# Antibody Fv variants against a Bacillus group-specific protein

The target is a group-specific protein from Bacillus: MKLYFKDIHLGDISNANGDGFWMYGDINFTNNISDFKEFLNKMVDENNPSLDDVNPILLDENNWFVSKNDQLEGIGIPAVYFDSNEIEWRWR

The starting Fv, with each chain numbered sequentially: VH: EVKLQESGGGLVQPGGSMKLSCVASGFTFQYYSMSWVRQSPEKGLEWVAEIEPTRSGGATHYAESVKGKFIISRDDSKSRLYLQMNSLRAEDTGIYYCVLNLFSPRGNSYWGQGTSVTVSS VL: DIQLTQSPAFMAASPGEKVTITCSVSSSINKNRLHWYQQKSETSPKPWIYGTSNLASGVPVRFSGSGSGTSYSLTISSMEAEDAATYYCQQRSNYPYTFGGGTKLEIK

Structure prediction before any mutation:
């Protein structure tokens, strides 16, 4: 599986598993991730819900996808953990 | 600093209606799902309803016990969450909390102080 | 609906005693969706442990959480008087986001 924002490939997902509606796996990032890293770190901040400086296009769930069998499937905004190279998402 | 302040509780007769409000500050309200949770001595903590962000379609979710009776809504311009409660019964008595869960499934949550609802003759 | 069963419903512990509270989940869930709350008299519930094992801000390190699948626990390594409270577990894996019935913990 591959993580996308619009048509931008952000990473390759391996060891994907689910518990129904939630999916989780390991992620190996492409060079494109650098422009998204600050935003994705804000999304998993355990204590600070400030989004005042965030570009609203990043918060549009319709822009986030995971490719499955070369087909883009819509997801919610993914939870990406850079310290452990983990990703969690839900299907739209 | 996240602040959630509930209001609108009080005494109401069985079969009556009541509208709860929660004013939110300290975060970008329009981008978050918001929930109501209630608490009573008999039932403990009970999740009641949730509304998703308007950008995400504004979907609503309800506990089976309140489906068809309660209506959750939001006004993003005022940073307010609402709960319209209809056909109230004694079992709806409790403290109603406004709740913010952060985006991360591992993330923290924020709770208001609650507003008391009593359904009694 | 996913049911959460807490055990015991009530316990008392002496200062310094190890305390373990359990939460049994009716179907297997991801441990990142299991949360604990502390509630003291006349206050709202406070987030205490999130995602099974992550302490909320200000929670003493004597608290820990563990578990997976259908079995989860909250542990206090050495009971203190201030730990007397009611503790609730919650799952946020699927709607409705159900709670356990609570465990009332008192100091002896």
């Amino acid at each position: 599986m591959k993580l996308y924002f619009k048509d931008i490939h952000l990473g390759d997902i391996s060891n994907a598993n689910g518990d129904g509606f939630w999916m989780y796996g390991d992620i190996n990032f492409t060079n494109n991730i650098s422009d998204f890293k600050e935003f994705l770190n804000k999304m998993v901040d355990e204590n600070n819900p400030s989004l005042d400086d965030v570009n609203p296009i990043l918060l549009d769930e319709n822009n986030w996808f995971v490719s499955k069998n070369d087909q883009l499937e819509g997801i919610g905004i993914p939870a990406v953990y850079f310290d452990s190279n983990e990703i969690e998402w839900r299907w739209r | 600093e996240v602040k959630l302040q509930e209001s609108g509780g009080g005494l109401v007769q069985p079969g009556g209606s009541m509208k709860l409000s929660c004013v939110a500050s300290g975060f970008t309200f329009q981008y978050y799902s918001m929930s109501w949770v209630r608490q009573s001595p008999e039932k403990g903590l009970e999740w009641v309803a949730e509304i998703e962000p308007t950008r995400s379609g504004g979907a609503t979710h309800y506990a089976e016990s309140v489906k068809g009776k309660f209506i959750i809504s939001r006004d993003d311009s005022k940073s307010r969450l609402y709960l319209q409660m209809n056909s109230l019964r004694a079992e709806d008595t409790g403290i109603y909390y406004c709740v913010l869960n952060l985006f991360s499934p591992r993330g923290n949550s924020y709770w208001g102080q609650g507003t008391s609802v009593t359904v009694s003759s | 609906d996913i049911q959460l069963t807490q055990s015991p419903a009530f316990m008392a512990a002496s200062p310094g005693e190890k305390v373990t509270i359990t939460c049994s989940v009716s179907s297997s869930i991801n441990k990142n969706r299991l949360h604990w709350y502390q509630q003291k008299s006349e206050t709202s519930p406070k987030p205490w442990i999130y995602g099974t094992s992550n302490l909320a801000s200000g929670v003493p390190v004597r608290f820990s959480g563990s578990g997976s699948g259908t079995s989860y626990s909250l542990t206090i390594s050495s009971m203190e008087a201030e730990d007397a409270a009611t503790y609730y577990c919650q799952q946020r894996s699927n709607y409705p986001y159900t709670f356990g019935g609570g465990t009332k913990l008192e100091i002896k």

All structures and outcomes here are computed predictions of the interface, untested by experiment.

## Light-chain Asn94Arg

Q: What does an arginine do in CDR-L3?

A: Light-chain Asn94Arg is predicted to be beneficial and becomes the template, the design that the next variant builds on. The asparagine has no steady partner, while the longer arginine reaches target Gly20. Its charge may also suit nearby target Asp19.

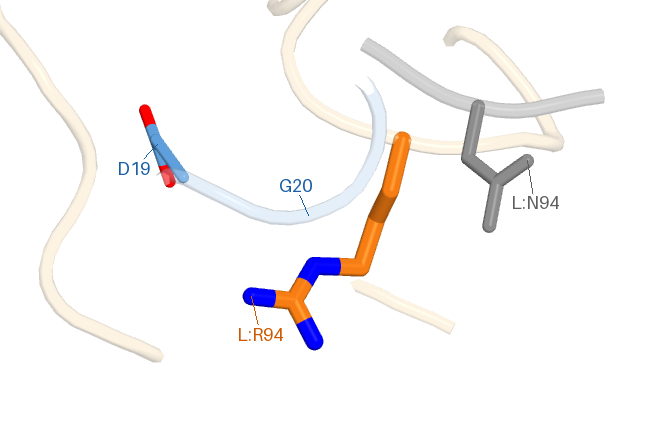
Light-chain Asn94Arg near target Asp19 and Gly20, with the old side chain gray, the new one orange and target residues blue. Dashes in these pictures mark polar contacts in a single prediction; the description keeps to bonds found in a majority of the models.

## Heavy-chain Ser56Tyr / light-chain Ser93Ala

Q: What if two serines change, in CDR-H2 and CDR-L3?

A: The pair is predicted to be beneficial and joins the template. Ser56 hydrogen-bonds to target Glu61; tyrosine instead lies against Glu61 and Ile77 and bonds to the Leu59 backbone. Ala93 gives up hydrogen bonds to target Asp19, so the ring is the likelier contributor, though neither swap is tested alone.

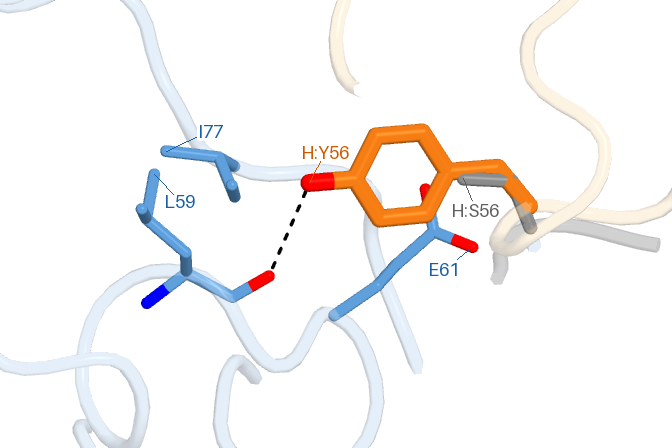
Heavy-chain Ser56Tyr with target Leu59, Glu61 and Ile77.

## Heavy-chain Thr28Ser/Tyr32Trp

Q: How does CDR-H1 take one smaller and one larger residue?

A: The predicted effect is deleterious, so the template stands. Serine keeps threonine's hydrogen bonds to target Leu51 and Asp52 but stops packing against Leu51. Tryptophan still covers target Pro49 and Leu51, without tyrosine's bond to the Pro49 backbone.

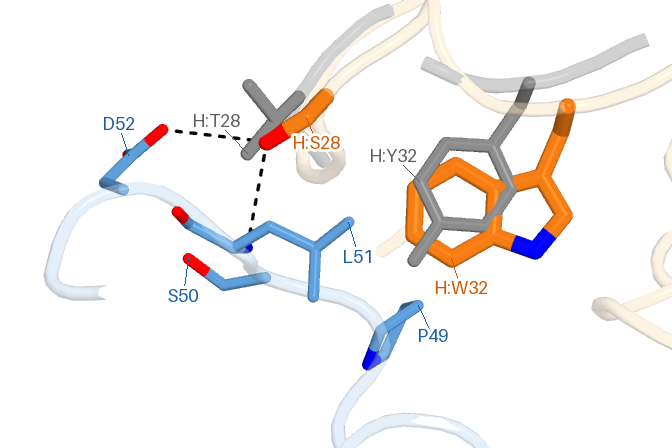
Heavy-chain Thr28Ser/Tyr32Trp along target Pro49 to Asp52.

## Heavy-chain Phe27Tyr/Tyr56Met

Q: What follows from adding a hydroxyl in CDR-H1 and removing a ring in CDR-H2?

A: This variant is predicted to be deleterious and is dropped. Either ring at 27 rests on target Pro49. Methionine touches target Glu61 and Arg90 but loses Ile77 and the Leu59 backbone bond. A new salt bridge from heavy-chain Arg55 to Glu61 apparently does not compensate.

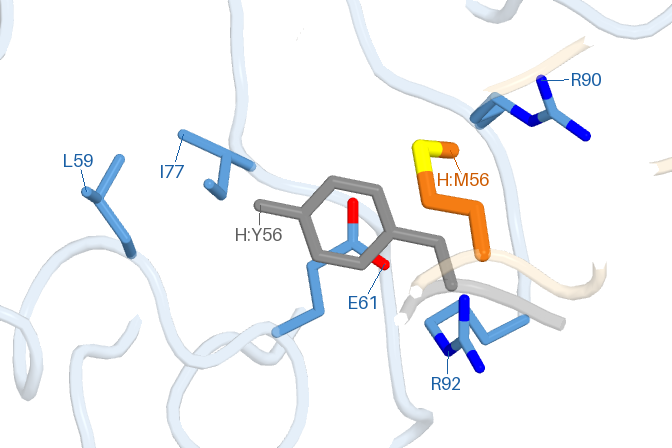
Heavy-chain Tyr56Met among target Leu59, Glu61, Ile77, Arg90 and Arg92.

## Heavy-chain Tyr32Trp/Ser104Met/Asn108Tyr

Q: How do bulkier residues fare in CDR-H1 and CDR-H3?

A: They are predicted to be strongly deleterious, and none is kept. Ser104 hydrogen-bonds to target Tyr81, whereas methionine finds no lasting partner. Tyr108 still touches target Glu46 but loses the backbone bond to it, and Trp32 lets go of target Pro49. The lost polar anchors may share the cost.

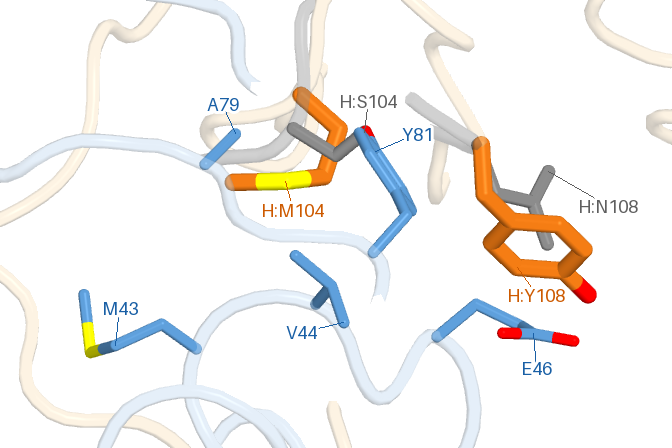
Heavy-chain Ser104Met/Asn108Tyr near target Met43, Val44, Glu46, Ala79 and Tyr81.

## Heavy-chain Tyr56Asn/Tyr110Ile

Q: What happens when tyrosines in CDR-H2 and CDR-H3 are replaced?

A: The prediction is deleterious, leaving the template unchanged. Asn56 hydrogen-bonds to target Glu61 but no longer reaches Leu59 or Ile77. Tyr110 bonds to the backbone of target Glu46, while the shorter, nonpolar isoleucine makes no stable contact.

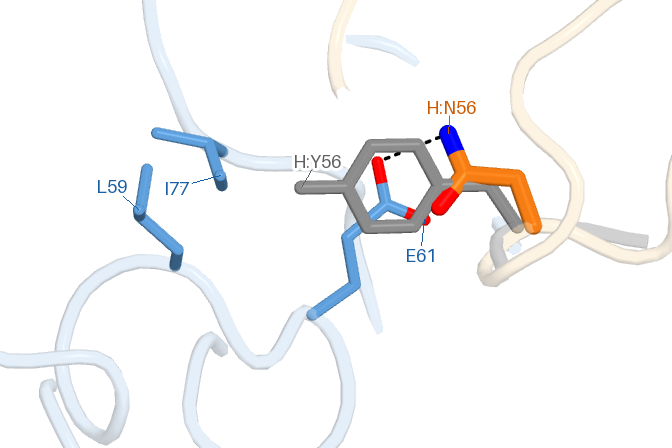
Heavy-chain Tyr56Asn beside target Leu59, Glu61 and Ile77.

## Heavy-chain Asn108Ser / light-chain Arg33Tyr

Q: What about a smaller residue in CDR-H3 and an aromatic in CDR-L1?

A: Together they are predicted to be beneficial and enter the template. Ser108 packs less against target Glu46 but retains the backbone bond. Arg33 touches target Trp22 and forms a salt bridge with Glu88; tyrosine hydrogen-bonds to Glu88 and lies against Asp19, Trp22 and Glu88. That broader coverage may outweigh the lost charge.

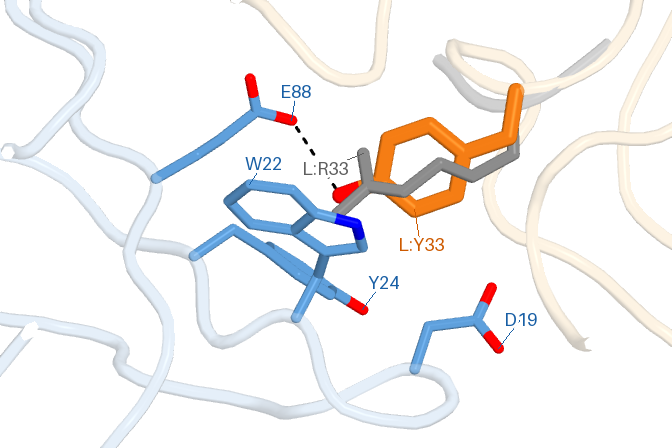
Light-chain Arg33Tyr with target Asp19, Trp22, Tyr24 and Glu88.

## Heavy-chain Tyr32Trp/Phe103Leu/Gly107Ser

Q: How does tryptophan in CDR-H1 combine with leucine and serine in CDR-H3?

A: The combination is predicted to be neutral and is not adopted. Trp32 keeps tyrosine's contacts and adds target Met43. Leu103 holds target Met43 and Ala79 but misses Ile77 and Pro78, which phenylalanine reaches. Ser107 only grazes target Tyr81, as glycine grazes Glu46. Gains and losses may cancel.

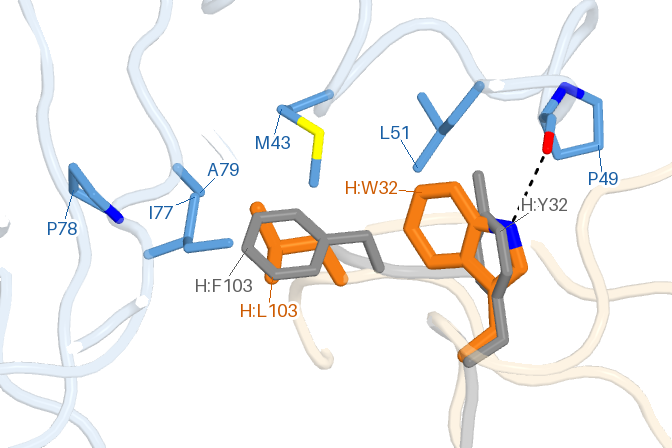
Heavy-chain Phe103Leu/Tyr32Trp with target Met43, Pro49, Leu51 and Ile77 to Ala79.

## Heavy-chain Thr28Ser/Tyr32Trp on the updated template

Q: How does this CDR-H1 pair behave now?

A: It is predicted to be strongly deleterious and is set aside. Ser28 misses threonine's bond to the backbone of target Asp52, Trp32 matches tyrosine's contacts, and light-chain Tyr33 slips off target Trp22. These modest changes do not explain the size of the drop.

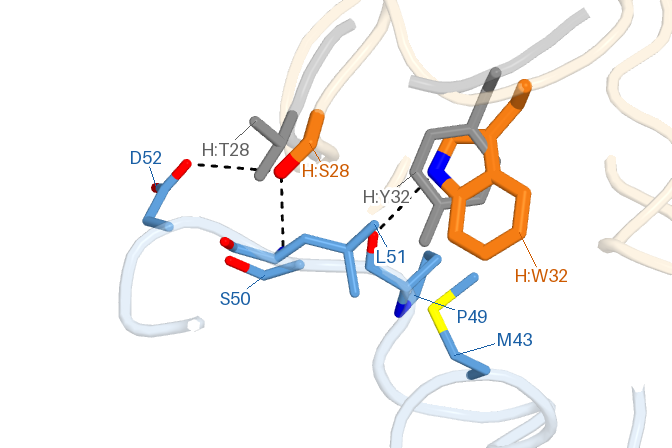
Heavy-chain Thr28Ser/Tyr32Trp near target Met43 and Pro49 to Asp52.

## Light-chain Tyr33Phe/Arg94His

Q: What if CDR-L1 sheds a hydroxyl and CDR-L3 takes a histidine?

A: A deleterious effect is predicted, so both original residues stay. Phenylalanine cannot hydrogen-bond to target Glu88, and it trades Asp19 and Trp22 for Tyr24. In this template Arg94 forms a salt bridge with target Asp19, which the shorter, mostly uncharged histidine merely touches. Both acids thus lose a polar partner, a plausible cause.

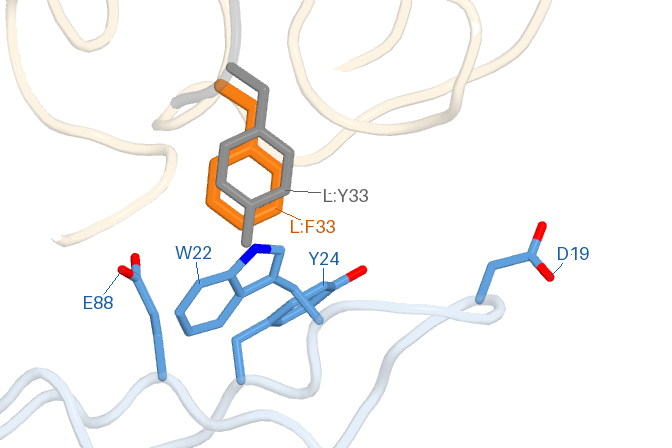
Light-chain Tyr33Phe among target Asp19, Trp22, Tyr24 and Glu88.

## Heavy-chain Tyr32Trp/Gly107Ser / light-chain Arg94Gln

Q: What comes of pairing these heavy-chain swaps with glutamine in CDR-L3?

A: The variant is predicted to be strongly deleterious and is discarded. Trp32 preserves tyrosine's contacts and Ser107 gains a bond to target Glu46, but Gln94 loses the salt bridge to target Asp19. Heavy-chain Arg106 also loses its bridge to target Glu88. Both heavy-chain swaps appeared in the neutral variant, which casts suspicion on glutamine without isolating it.

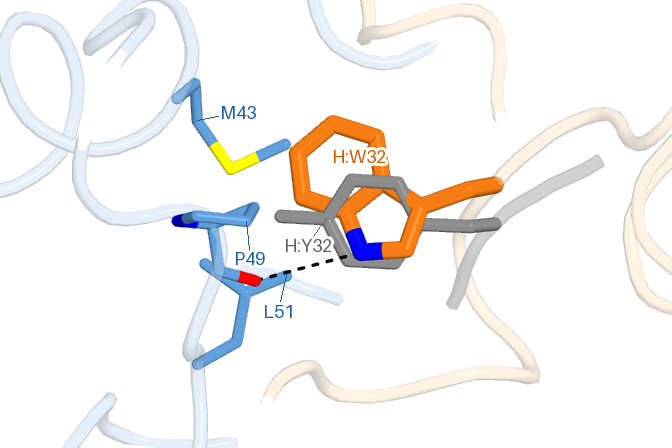
Heavy-chain Tyr32Trp beside target Met43, Pro49 and Leu51.

## Heavy-chain Thr28Ser/Gly107Asn / light-chain Thr52Leu

Q: What do swaps across CDR-H1, CDR-H3 and CDR-L2 bring?

A: All three go into the template, as the set is predicted to be beneficial. Ser28 keeps threonine's contacts and adds a backbone-to-backbone bond with target Pro49. Where glycine offered almost nothing, the Asn107 amide hydrogen-bonds to target Glu46 and Tyr81. Light-chain position 52 has no steady contact either way. The new bonds may offset light-chain Tyr33 leaving target Asp19 and Trp22, and heavy-chain Arg106 losing its Glu88 salt bridge.

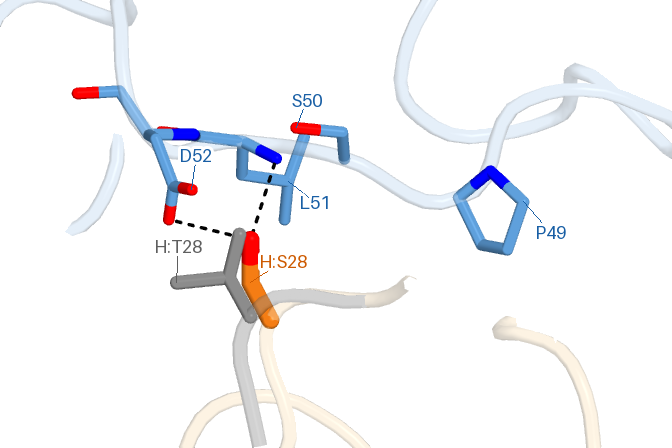
Heavy-chain Thr28Ser along target Pro49 to Asp52.

## Heavy-chain Ser28Thr/Tyr32Trp/Asn107Gly

Q: What if positions 28 and 107 revert while 32 becomes tryptophan?

A: This is predicted to be deleterious, and the template holds. Thr28 loses backbone bonds to target Pro49 and Asp52, and glycine cannot link target Glu46 and Tyr81. Trp32 gains a bond to the Pro49 backbone, evidently too little in return.

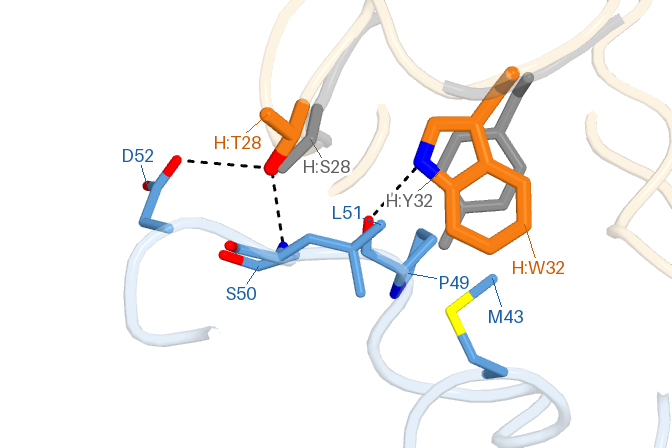
Heavy-chain Ser28Thr/Tyr32Trp near target Met43 and Pro49 to Asp52.

## Heavy-chain Arg106Gln

Q: How much does this CDR-H3 charge matter?

A: Removing it is predicted to be neutral, and arginine stays. Glutamine gives up the salt bridge to target Glu86 but still rests on Tyr81 and hydrogen-bonds to Glu88. A long polar side chain seems sufficient here.

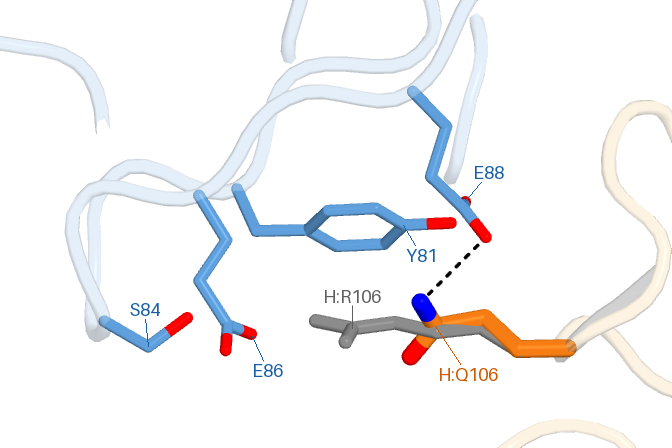
Heavy-chain Arg106Gln with target Tyr81, Ser84, Glu86 and Glu88.

## Heavy-chain Tyr56Asn/Tyr110Phe

Q: How does asparagine in CDR-H2 fare alongside phenylalanine in CDR-H3?

A: The pair is predicted to be neutral and is not carried forward. Both tyrosines' bonds to the target backbone vanish, leaving Asn56 brushing target Glu61 and Phe110 brushing Glu46. The contacts do not explain this tolerance. The contrast with Tyr56Asn/Tyr110Ile hints that a ring at 110 matters, although the templates differ.

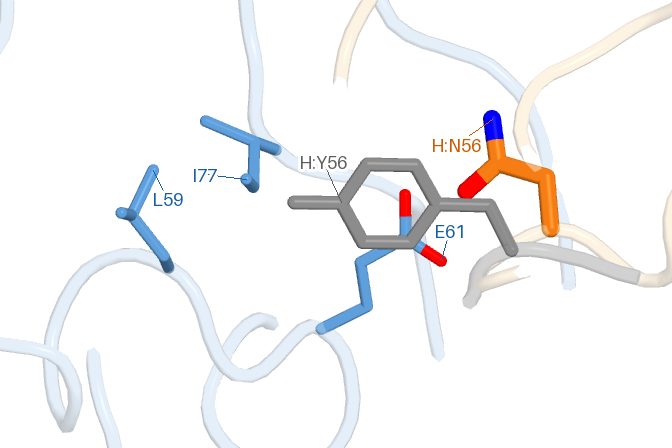
Heavy-chain Tyr56Asn near target Leu59, Glu61 and Ile77.

## Heavy-chain Phe103Ile / light-chain Ala93Gly

Q: What do smaller side chains do in CDR-H3 and CDR-L3?

A: They are predicted to be deleterious and are left out. Of phenylalanine's partners, target Met43, Ile77, Pro78 and Ala79, isoleucine retains only Met43, probably underfilling this hydrophobic patch. Gly93, like alanine, only skims the target around Asp19, though it may loosen the loop.

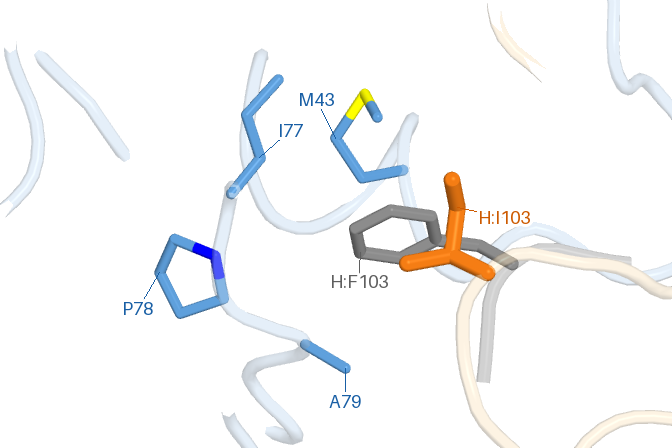
Heavy-chain Phe103Ile with target Met43, Ile77, Pro78 and Ala79.

## The final design and what the target wants

The best design carries heavy-chain Thr28Ser/Ser56Tyr/Gly107Asn/Asn108Ser and light-chain Arg33Tyr/Thr52Leu/Ser93Ala/Asn94Arg. Together these are predicted to be strongly beneficial relative to the start, with a confidently modelled interface.

Its sequence: VH: EVKLQESGGGLVQPGGSMKLSCVASGFSFQYYSMSWVRQSPEKGLEWVAEIEPTRYGGATHYAESVKGKFIISRDDSKSRLYLQMNSLRAEDTGIYYCVLNLFSPRNSSYWGQGTSVTVSS VL: DIQLTQSPAFMAASPGEKVTITCSVSSSINKNYLHWYQQKSETSPKPWIYGLSNLASGVPVRFSGSGSGTSYSLTISSMEAEDAATYYCQQRARYPYTFGGGTKLEIK

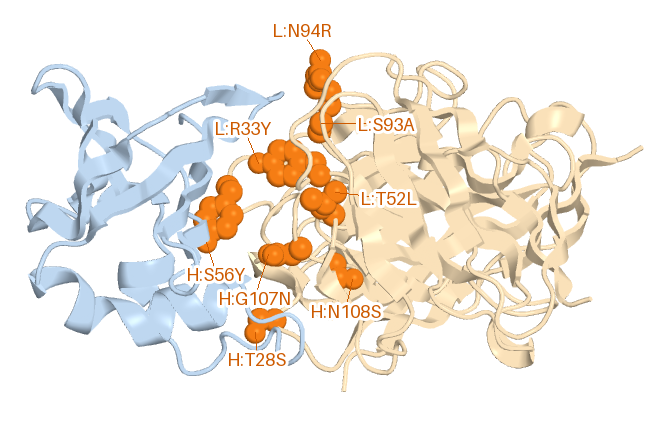
The final complex, with the target pale blue, the binder pale orange and side chains that differ from the start as orange spheres.

The predictions favor polar partners for the target's acids: light-chain Arg94 for Asp19, light-chain Tyr33 for Glu88, and heavy-chain Asn107 for Glu46 and neighboring Tyr81. Small heavy-chain serines at 28, 104 and 108 supply further hydrogen bonds, though Ser28 is favored only without Trp32. Heavy-chain 106 accepts arginine or glutamine.

For nonpolar surfaces, they favor heavy-chain Phe103 on the target's Met43 and Ile77 to Ala79 patch, and heavy-chain Phe27 and Tyr32 against target Pro49. Heavy-chain Tyr56 and Tyr110 add bonds to the target backbone but can be replaced in one pairing.

They argue against removing the charge at light-chain 94, enlarging heavy-chain 104 and 108, or placing isoleucine at heavy-chain 103 or 110. Heavy-chain Trp32 never appears in an improved variant. Each of these cautions rests on combined swaps, so it applies most firmly to the combinations tried.